The target was a bacterial winged helix-turn-helix transcriptional regulator.

Target sequence: MRTEEVFKALADPNRRKILKLLKQGSLAAGEIAKAFPITKGSLSHHFNVLKAADLIRPERRGQSIVYSLNTTVFEDVAALFMDLFQAEEKKGGINEAPQEEPARDSADGRRVRRRGGDGP

Starting binder: RNELLEALLKNFDDPSEAAGVLATFKDIFRDIKTDPEAEKAIAAFDKLIEEFAKNGDPEEVFRRLLQ

Predicted complex (target, then binder):
């Protein structure tokens, strides 16, 4: 369910700017507020939307809340885009042909390791 | 599958908004990951951003890419 909430959370230019500010590291809510000509209430709403989409993580630091990016969400979205283009390749997409063979080592006895794990 | 397309269509009536969102993801993702797998994702983002910037219709862009 995060995919739709993630894009919905990014549909606002202010929320996109918040994320770009956090690229350099975590920032306190007050520091982020300096970059925006909006009310504290509106900014707090933006933080809540971003938190609900799991795009940012709050951390208490003394009297302040500090926000940082949740990198896992960005990786998850990138994987969705990659999956989209891989599905296209089965019909002559934009990339090289995918491997259709069972791309797992369970039966191939590659066993890679000491487990003797020729099972799945 | 179509989950990505539906999310974009529901949230973006304006192709420049969709392009802006994709550019934001690309910019942040590039700073987070620098391995070769990330370069494939960057290329996918770039392709979508370019198509949205040229065509202006998110549904048509996705239909073309998914064909």
């Amino acid at each position: 369910m995060r995919t739709e909430e993630v894009f919905k959370a990014l549909a606002d230019p202010n929320r996109r700017k918040i994320l770009k500010l956090l690229k350099q590291g975590s920032l306190a809510a007050g520091e982020i507020a300096k970059a925006f000509p909006i009310t504290k209430g509106s900014l707090s709403h933006h933080f809540n939307v971003l938190k609900a989409a799991d795009l940012i993580r709050p951390e208490r630091r003394g009297q302040s809340i500090v926000y940082s990016l949740n990198t896992t969400v960005f990786e998850d979205v990138a994987a969705l885009f990659m999956d989209l283009f891989q599905a296209e390749e089965k019909k002559g997409g934009i990339n090289e042909a995918p491997q259709e063979e069972p791309a797992r080592d369970s039966a191939d006895g590659r066993r890679v390791r000491r487990r003797g794990g020729d099972g799945p | 599958r179509n989950e990505l397309l539906e999310a974009l269509l529901k949230n973006f009536d304006d192709p420049s908004e969709a392009a802006g969102v994709l550019a934001t993801f690309k910019d942040i993702f590039r700073d987070i990951k620098t391995d070769p797998e990330a370069e494939k994702a960057i290329a996918a983002f770039d392709k979508l951003i370019e198509e949205f910037a040229k065509n202006g219709d998110p549904e048509e862009v996705f239909r073309r890419l998914l064909q």

Every structure and outcome here was computed, by predicting the complex and scoring its interface, and none was measured.

## Design 1: Across three helices

We began with four binder mutations: L8F, V21T, L22M and A44L. Leu8 in helix 1 touched the target's Phe7. In helix 2, Val21 touched its Phe7 and Leu10, and Leu22 its Phe81, while Ala44 in helix 3 met its Phe85.

The design scored far above the start and became the incumbent. Phe8 and Met22 kept the old partners, Thr21 kept only Leu10, and Leu44 spanned the target's Phe81, Met82 and Phe85. Fuller coverage of that hydrophobic patch may have helped, though the mutations were not tested separately.

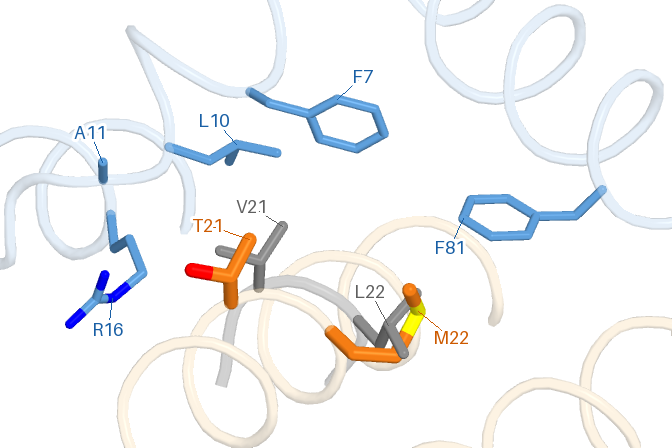
V21T and L22M near the target's Phe7, Leu10 and Phe81, with old side chains gray, new ones orange and target residues blue. The close-ups each come from a single predicted structure, whose polar contacts are dashed; the text goes by what most predictions agree on, which may be fewer bonds.

## Design 2: Two lysines

Next came E17K, F25K, A41V and Q67L. In helix 2, Glu17 formed a salt bridge with the target's Arg16, and Phe25 lay against its Phe74, Val77 and Ala78. Ala41 touched the target's Met82, and the terminal Gln67 grazed its Glu88.

This was a far poorer predicted binder than the incumbent, and it could not be placed reliably on the target. That left no contacts to interpret, but putting lysine on a hydrophobic surface and reversing a paired charge were both plausible costs.

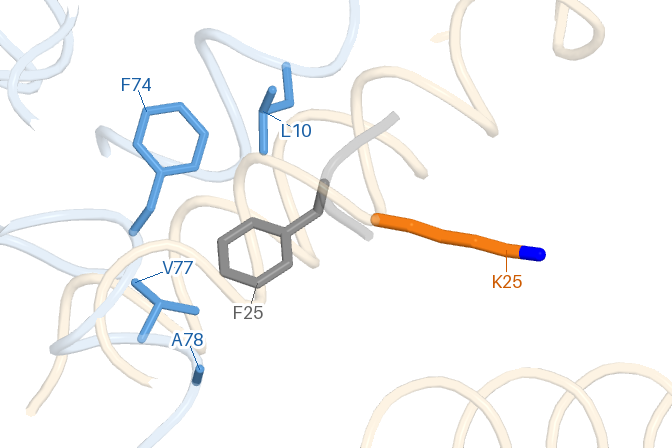
F25K, laid onto the earlier design's pose, near the target's Leu10, Phe74, Val77 and Ala78.

## Design 3: Position 17 again

Here E17K came with N2A and L65M. Glu17 paired with the target's Arg16, Asn2 touched its Leu84, and Leu65 in helix 4 brushed its Phe85.

The design scored below the incumbent. Met65 packed against Phe85, but neither Ala2 nor Lys17 held a steady contact. Lysine cannot pair with arginine, so the missing salt bridge was a likely contributor.

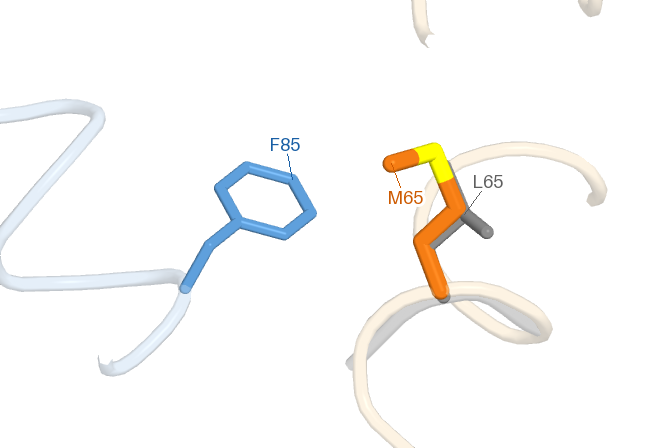
L65M beside the target's Phe85, with the old binder laid onto the new pose.

## Design 4: Changing size and polarity

This design combined A7L, F8Y, I28V and L66E. Binder Ala7 sat against the target's Thr3, Glu4 and Phe7, and Phe8 against Phe7. Ile28 touched the target's Leu19, Lys23 and Phe74, and Leu66 its Leu84, Phe85 and Glu88.

It fell far below the incumbent. Leu7 kept its partners and Tyr8 added Phe81, but the shorter Val28 lost Leu19, and Glu66 retained only Phe85. Thinner packing and an acid near the target's Glu88 could both have hurt.

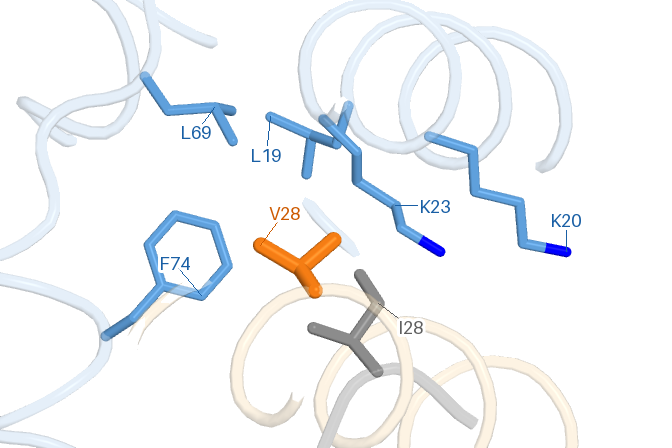
I28V near the target's Leu19, Lys23 and Phe74.

## Design 5: Helices 2 and 3

Then we had D31A, A41V and F45Y. Asp31 made a salt bridge with the target's Lys23. In helix 3, Ala41 touched the target's Met82, and Phe45 its Ala78 and Phe81.

The result was a far better predicted binder, and it took over as incumbent. Ala31 still touched Lys23 without the salt bridge, Tyr45 kept the same partners, and Val41 added Ala78. Closer packing along that target helix may have contributed, and this particular salt bridge appeared dispensable.

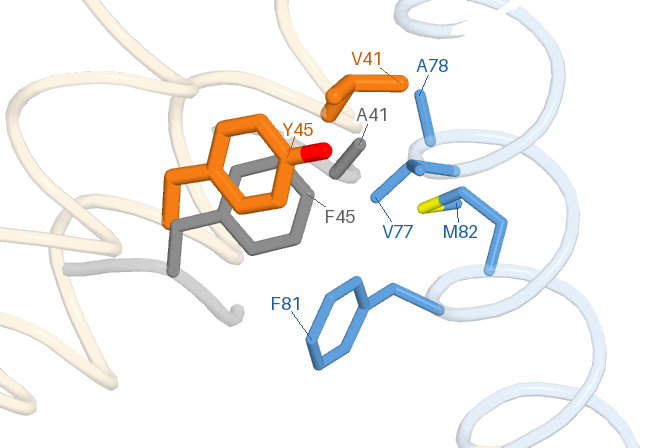
F45Y and A41V near the target's Ala78, Phe81 and Met82.

## Design 6: A ring and a charge

F25L and K33R came together. Phe25 now touched the target's Val6, Phe7, Leu10, Phe74 and Val77, while Lys33, in a loop, formed a salt bridge with its Glu75.

This design scored above the incumbent and replaced it. Leu25 kept Leu10, Phe74 and Val77, Arg33 preserved the salt bridge, and binder Thr21 gained a hydrogen bond to the target's Arg16. Perhaps the smaller leucine let helix 2 settle more comfortably, although arginine might also have contributed.

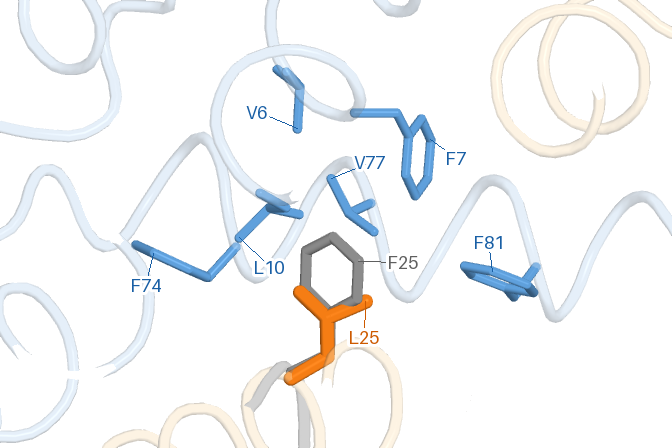
F25L near the target's Leu10, Phe74 and Val77.

## Design 7: Larger side chains

The mutations were N2L, D27E, L44Y and Y45W. Asn2 touched the target's Leu84, and Asp27 paired with its Lys23. Leu44 covered the target's Phe81, Met82 and Phe85, and Tyr45 its Ala78 and Phe81.

Its score landed far below the incumbent's. Glu27 kept the salt bridge and Trp45 its partners, but Leu2 lost contact and Tyr44 held only Phe85. Neighboring binder residues 40 and 41 also lost contacts, suggesting that the added bulk fitted poorly along helix 3.

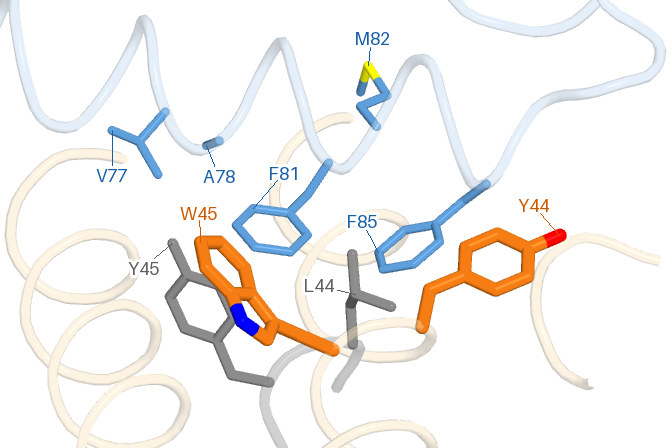
L44Y and Y45W near the target's Ala78, Phe81, Met82 and Phe85.

## Design 8: One mutation per helix

Now consider A7D, E17M, L44F and F62L. Binder Ala7 touched the target's Thr3 and Glu4, and Glu17 paired with its Arg16. Leu44 and Phe62 both met the target's Phe81 and Phe85, with Leu44 also reaching Met82.

A far poorer predicted binder emerged. Asp7 made hydrogen bonds but sat close to the like charge of Glu4. Met17 traded the salt bridge for the target's Ala11 and Pro13, Phe44 kept its partners, and Leu62 lost contact. Unfavorable charge and lost packing probably shared the blame.

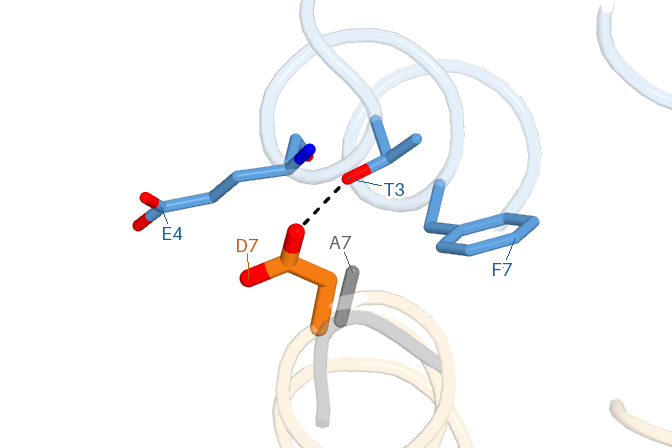
A7D near the target's Thr3, Glu4 and Phe7.

## Design 9: Around the first loop

This one carried K10R, F12I, S16D and V41A. Binder Lys10 paired with the target's Glu4, and Phe12 touched its Phe7, Leu10 and Ala11. Ser16 had no steady partner, and Val41 met the target's Ala78 and Met82.

It scored about level with the incumbent, which stayed. Arg10 kept the salt bridge, Asp16 remained unengaged, Ile12 lost Leu10 and Ala41 lost Ala78. Those small losses seemed tolerable, which cautioned against crediting Val41 alone for design 5.

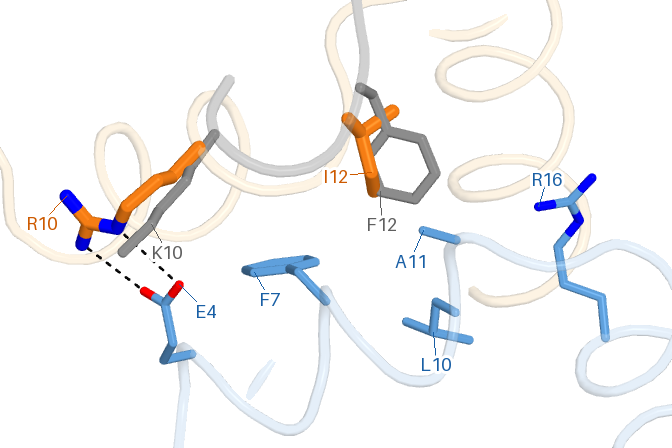
F12I and K10R near the target's Glu4, Phe7, Leu10 and Ala11.

## Design 10: Both ends of the binder

Next were E3R, F62R and L66Q. Binder Glu3 touched the target's Thr3. In helix 4, Phe62 lay against the target's Phe81 and Phe85, and Leu66 against its Leu84, Phe85 and Glu88.

The design ended up far below the incumbent. None of the new side chains held a steady contact. Arginine and glutamine favor water, so they probably left helix 4 little to offer this oily surface.

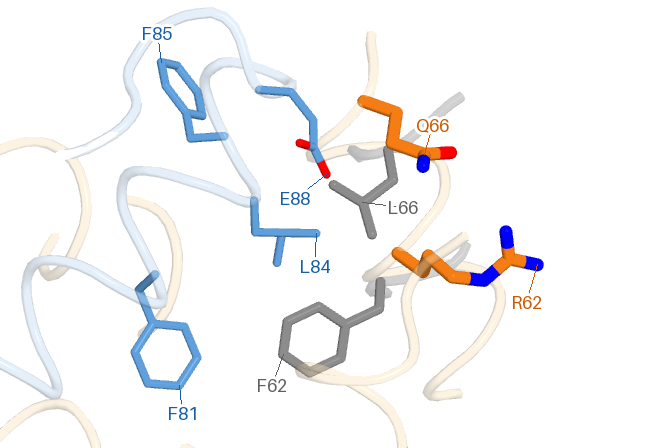
L66Q and F62R near the target's Phe81, Leu84, Phe85 and Glu88.

## Design 11: Hydrophobic shapes

L4I and F12W changed shape while staying hydrophobic. Leu4 nestled among the target's Phe7, Leu80, Phe81 and Leu84, and Phe12 touched its Phe7, Leu10 and Ala11.

This pair made a far poorer predicted binder. Ile4 retained only Leu80, and Trp12 only Ala11, so both let go of Phe7. Isoleucine branches nearer the backbone than leucine, and tryptophan is bulkier than phenylalanine; either could have spoiled the fit.

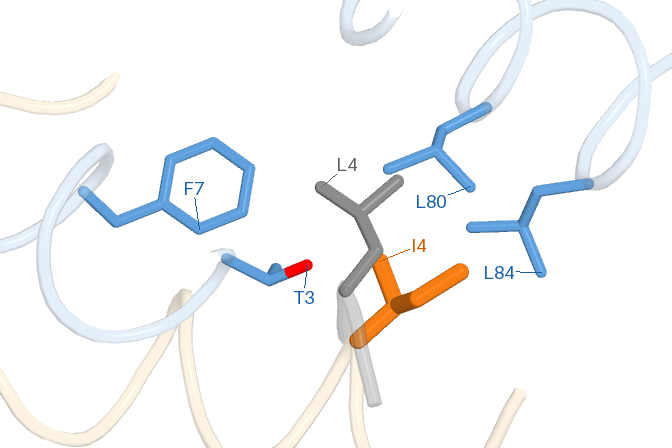
L4I near the target's Phe7, Leu80 and Leu84, with the old binder laid onto the new pose.

## Design 12: Positions 12, 40 and 65

Here F12I joined K40R and L65M. Phe12 touched the target's Phe7, Leu10 and Ala11, Lys40 its Met82, and Leu65 its Phe85.

The score was essentially unchanged, and the incumbent remained. Ile12 again kept Phe7 and Ala11, while Arg40 and Met65 kept the old partners. These swaps apparently preserved enough packing, making L65M a less likely culprit in design 3.

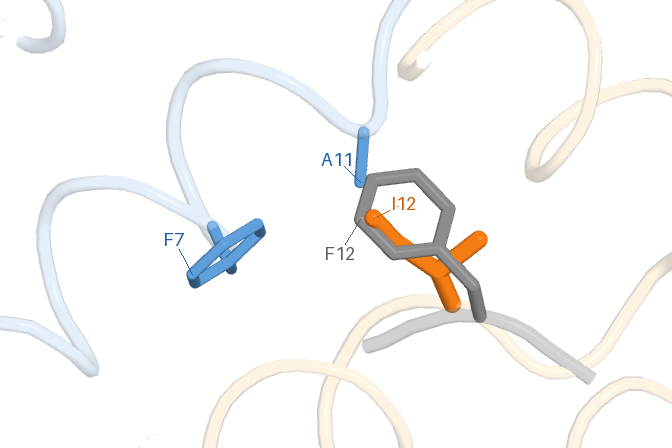
F12I near the target's Phe7 and Ala11, with the old binder laid onto the new pose.

## Design 13: Polar replacements

We moved on to N2Q, E3Q, M22R and L44T. Binder Asn2 and Glu3 touched the target's Leu84 and Thr3, respectively. Met22 rested on its Phe81, and Leu44 on Phe81, Met82 and Phe85.

The design scored far below the incumbent, and its position on the target was uncertain. Without trustworthy contacts, we could only suspect that a charged arginine and a short, polar threonine suited the Phe81 patch poorly.

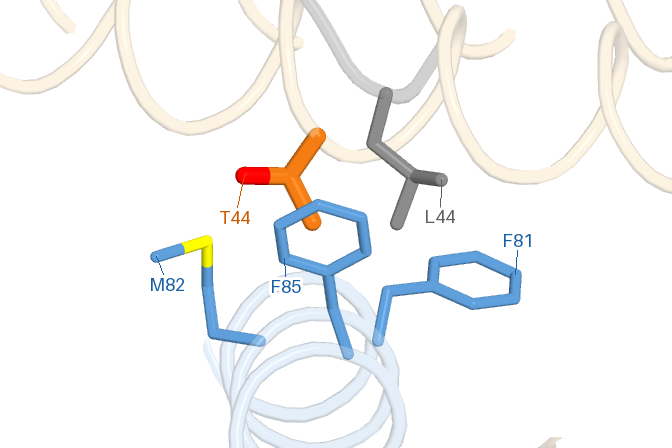
L44T near the target's Phe81, Met82 and Phe85.

## Design 14: Elsewhere on helix 3

E37R and I42V changed two binder residues that had no steady contact with the target.

The design roughly tied the incumbent, which was retained. Neither new side chain engaged the target, presumably why even a charge reversal mattered so little.

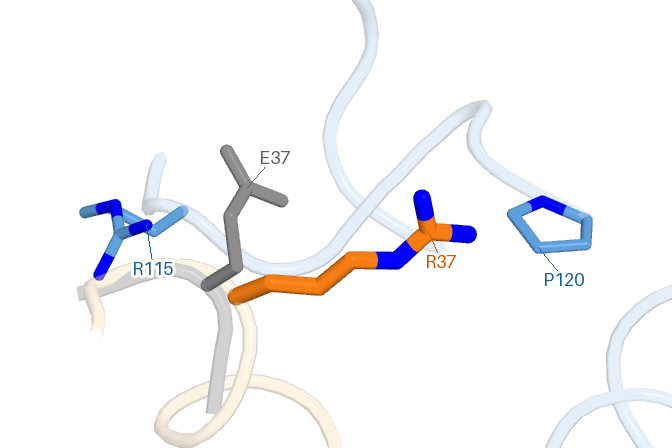
E37R with the target's Arg115 and Pro120, the old binder laid onto the new pose.

## Design 15: Helices 2 and 4

This design brought L25Y, I32N, L65Q and L66Y. Leu25 touched the target's Leu10, Phe74 and Val77, and Ile32 its Thr71, Phe74 and Glu75. Leu65 and Leu66 shared the target's Phe85, with Leu66 also reaching Leu84 and Glu88.

It was a far poorer predicted binder. Tyr25 added Phe7 and Phe81, and Gln65 kept Phe85, but Asn32 held only Thr71 and Tyr66 merely grazed Glu88. Lost hydrophobic packing and a hydroxyl in nonpolar surroundings were both possible causes.

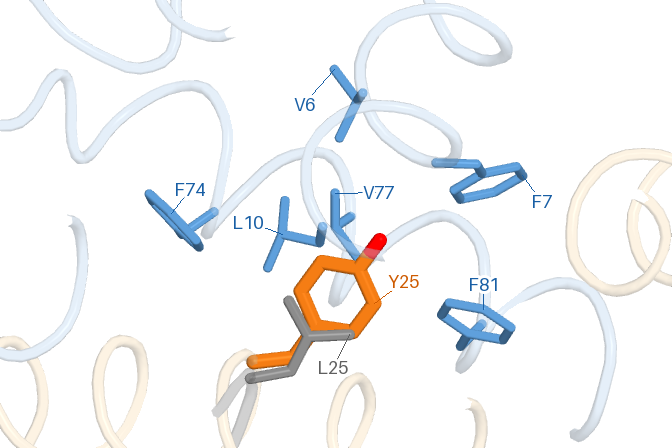
L25Y near the target's Phe7, Leu10, Phe74, Val77 and Phe81.

## Design 16: Position 25 again

A7Q, E17H, L25F and L65I followed. Binder Ala7 touched the target's Thr3 and Glu4, and Glu17 paired with its Arg16. Leu25 met the target's Leu10, Phe74 and Val77, and Leu65 its Phe85.

The combination scored far below the incumbent. Gln7 added Phe7, Phe25 regained Val6 and Phe7, and Ile65 kept Phe85. But His17 made no salt bridge, and binder Thr21 lost its hydrogen bond to Arg16. Those polar losses may have outweighed the extra packing.

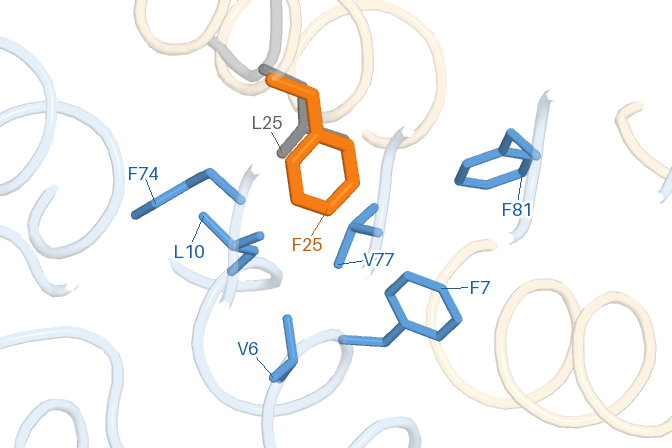
L25F near the target's Val6, Phe7, Leu10, Phe74 and Val77.

## Design 17: Moving the aromatic rings

Here the mutations were F8L, A31G, L44F and F62A. Phe8 touched the target's Phe7 and Phe81, and Ala31 its Lys23. Leu44 covered the target's Phe81, Met82 and Phe85, and Phe62 its Phe81 and Phe85.

This too was a far poorer predicted binder. Phe44 kept its partners, but Leu8 only brushed Phe81, and Gly31 and Ala62 lost contact. Removing two rings from around Phe81 probably hurt, and glycine may have loosened helix 2.

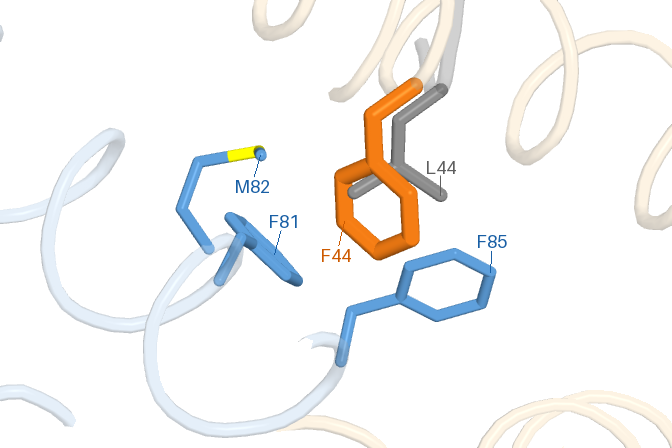
L44F near the target's Phe81, Met82 and Phe85.

## What the predictions favored

Design 6 was the best overall, scoring far above the start with a confidently predicted interface. It carried L8F, V21T, L22M, F25L, D31A, K33R, A41V, A44L and F45Y.

Final binder: RNELLEAFLKNFDDPSEAAGTMATLKDIFRAIRTDPEAEKVIALYDKLIEEFAKNGDPEEVFRRLLQ

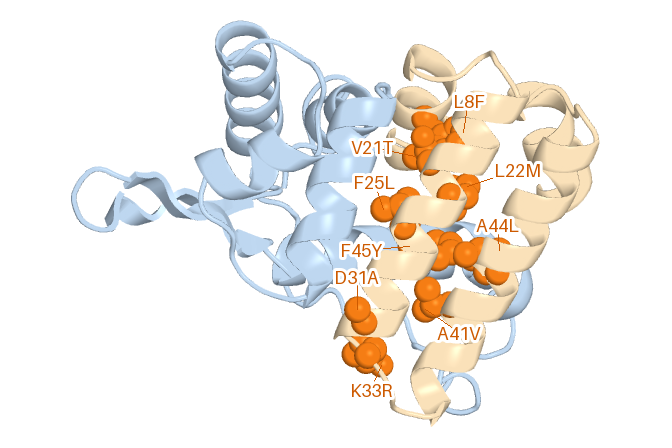
The final complex, with the target pale blue, the binder pale orange and side chains that differ from the start as orange spheres.

Since mutations always came in groups, preferences at single positions remained inferences. Above all, the predictions favored well-fitted hydrophobic side chains. Binder Leu4, Phe8 and a phenylalanine or isoleucine at 12 covered the target's Phe7. Binder Met22, Leu44, Tyr45, Leu48, Phe62 and Leu66 covered the patch around its Phe81 and Phe85. Binder Leu25, Ile28 and Ile32 gathered around its Phe74, with leucine at 25 preferred to the rings tried.

Around that core, the predictions favored complementary charges: binder Glu17 for the target's Arg16, an acid at 27 for its Lys23, and basic residues at 10 and 33 for its Glu4 and Glu75. Binder positions 16, 37 and 42, which made no steady contact, tolerated the changes tried.

The things to avoid were charged or strongly polar residues on the hydrophobic face, an acid facing the target's Glu4, and giving up binder Glu17 or Phe62. Extra bulk at binder positions 7, 12 and 44 also accompanied poorer predicted binding, so a side chain's fit appeared to matter more than its size.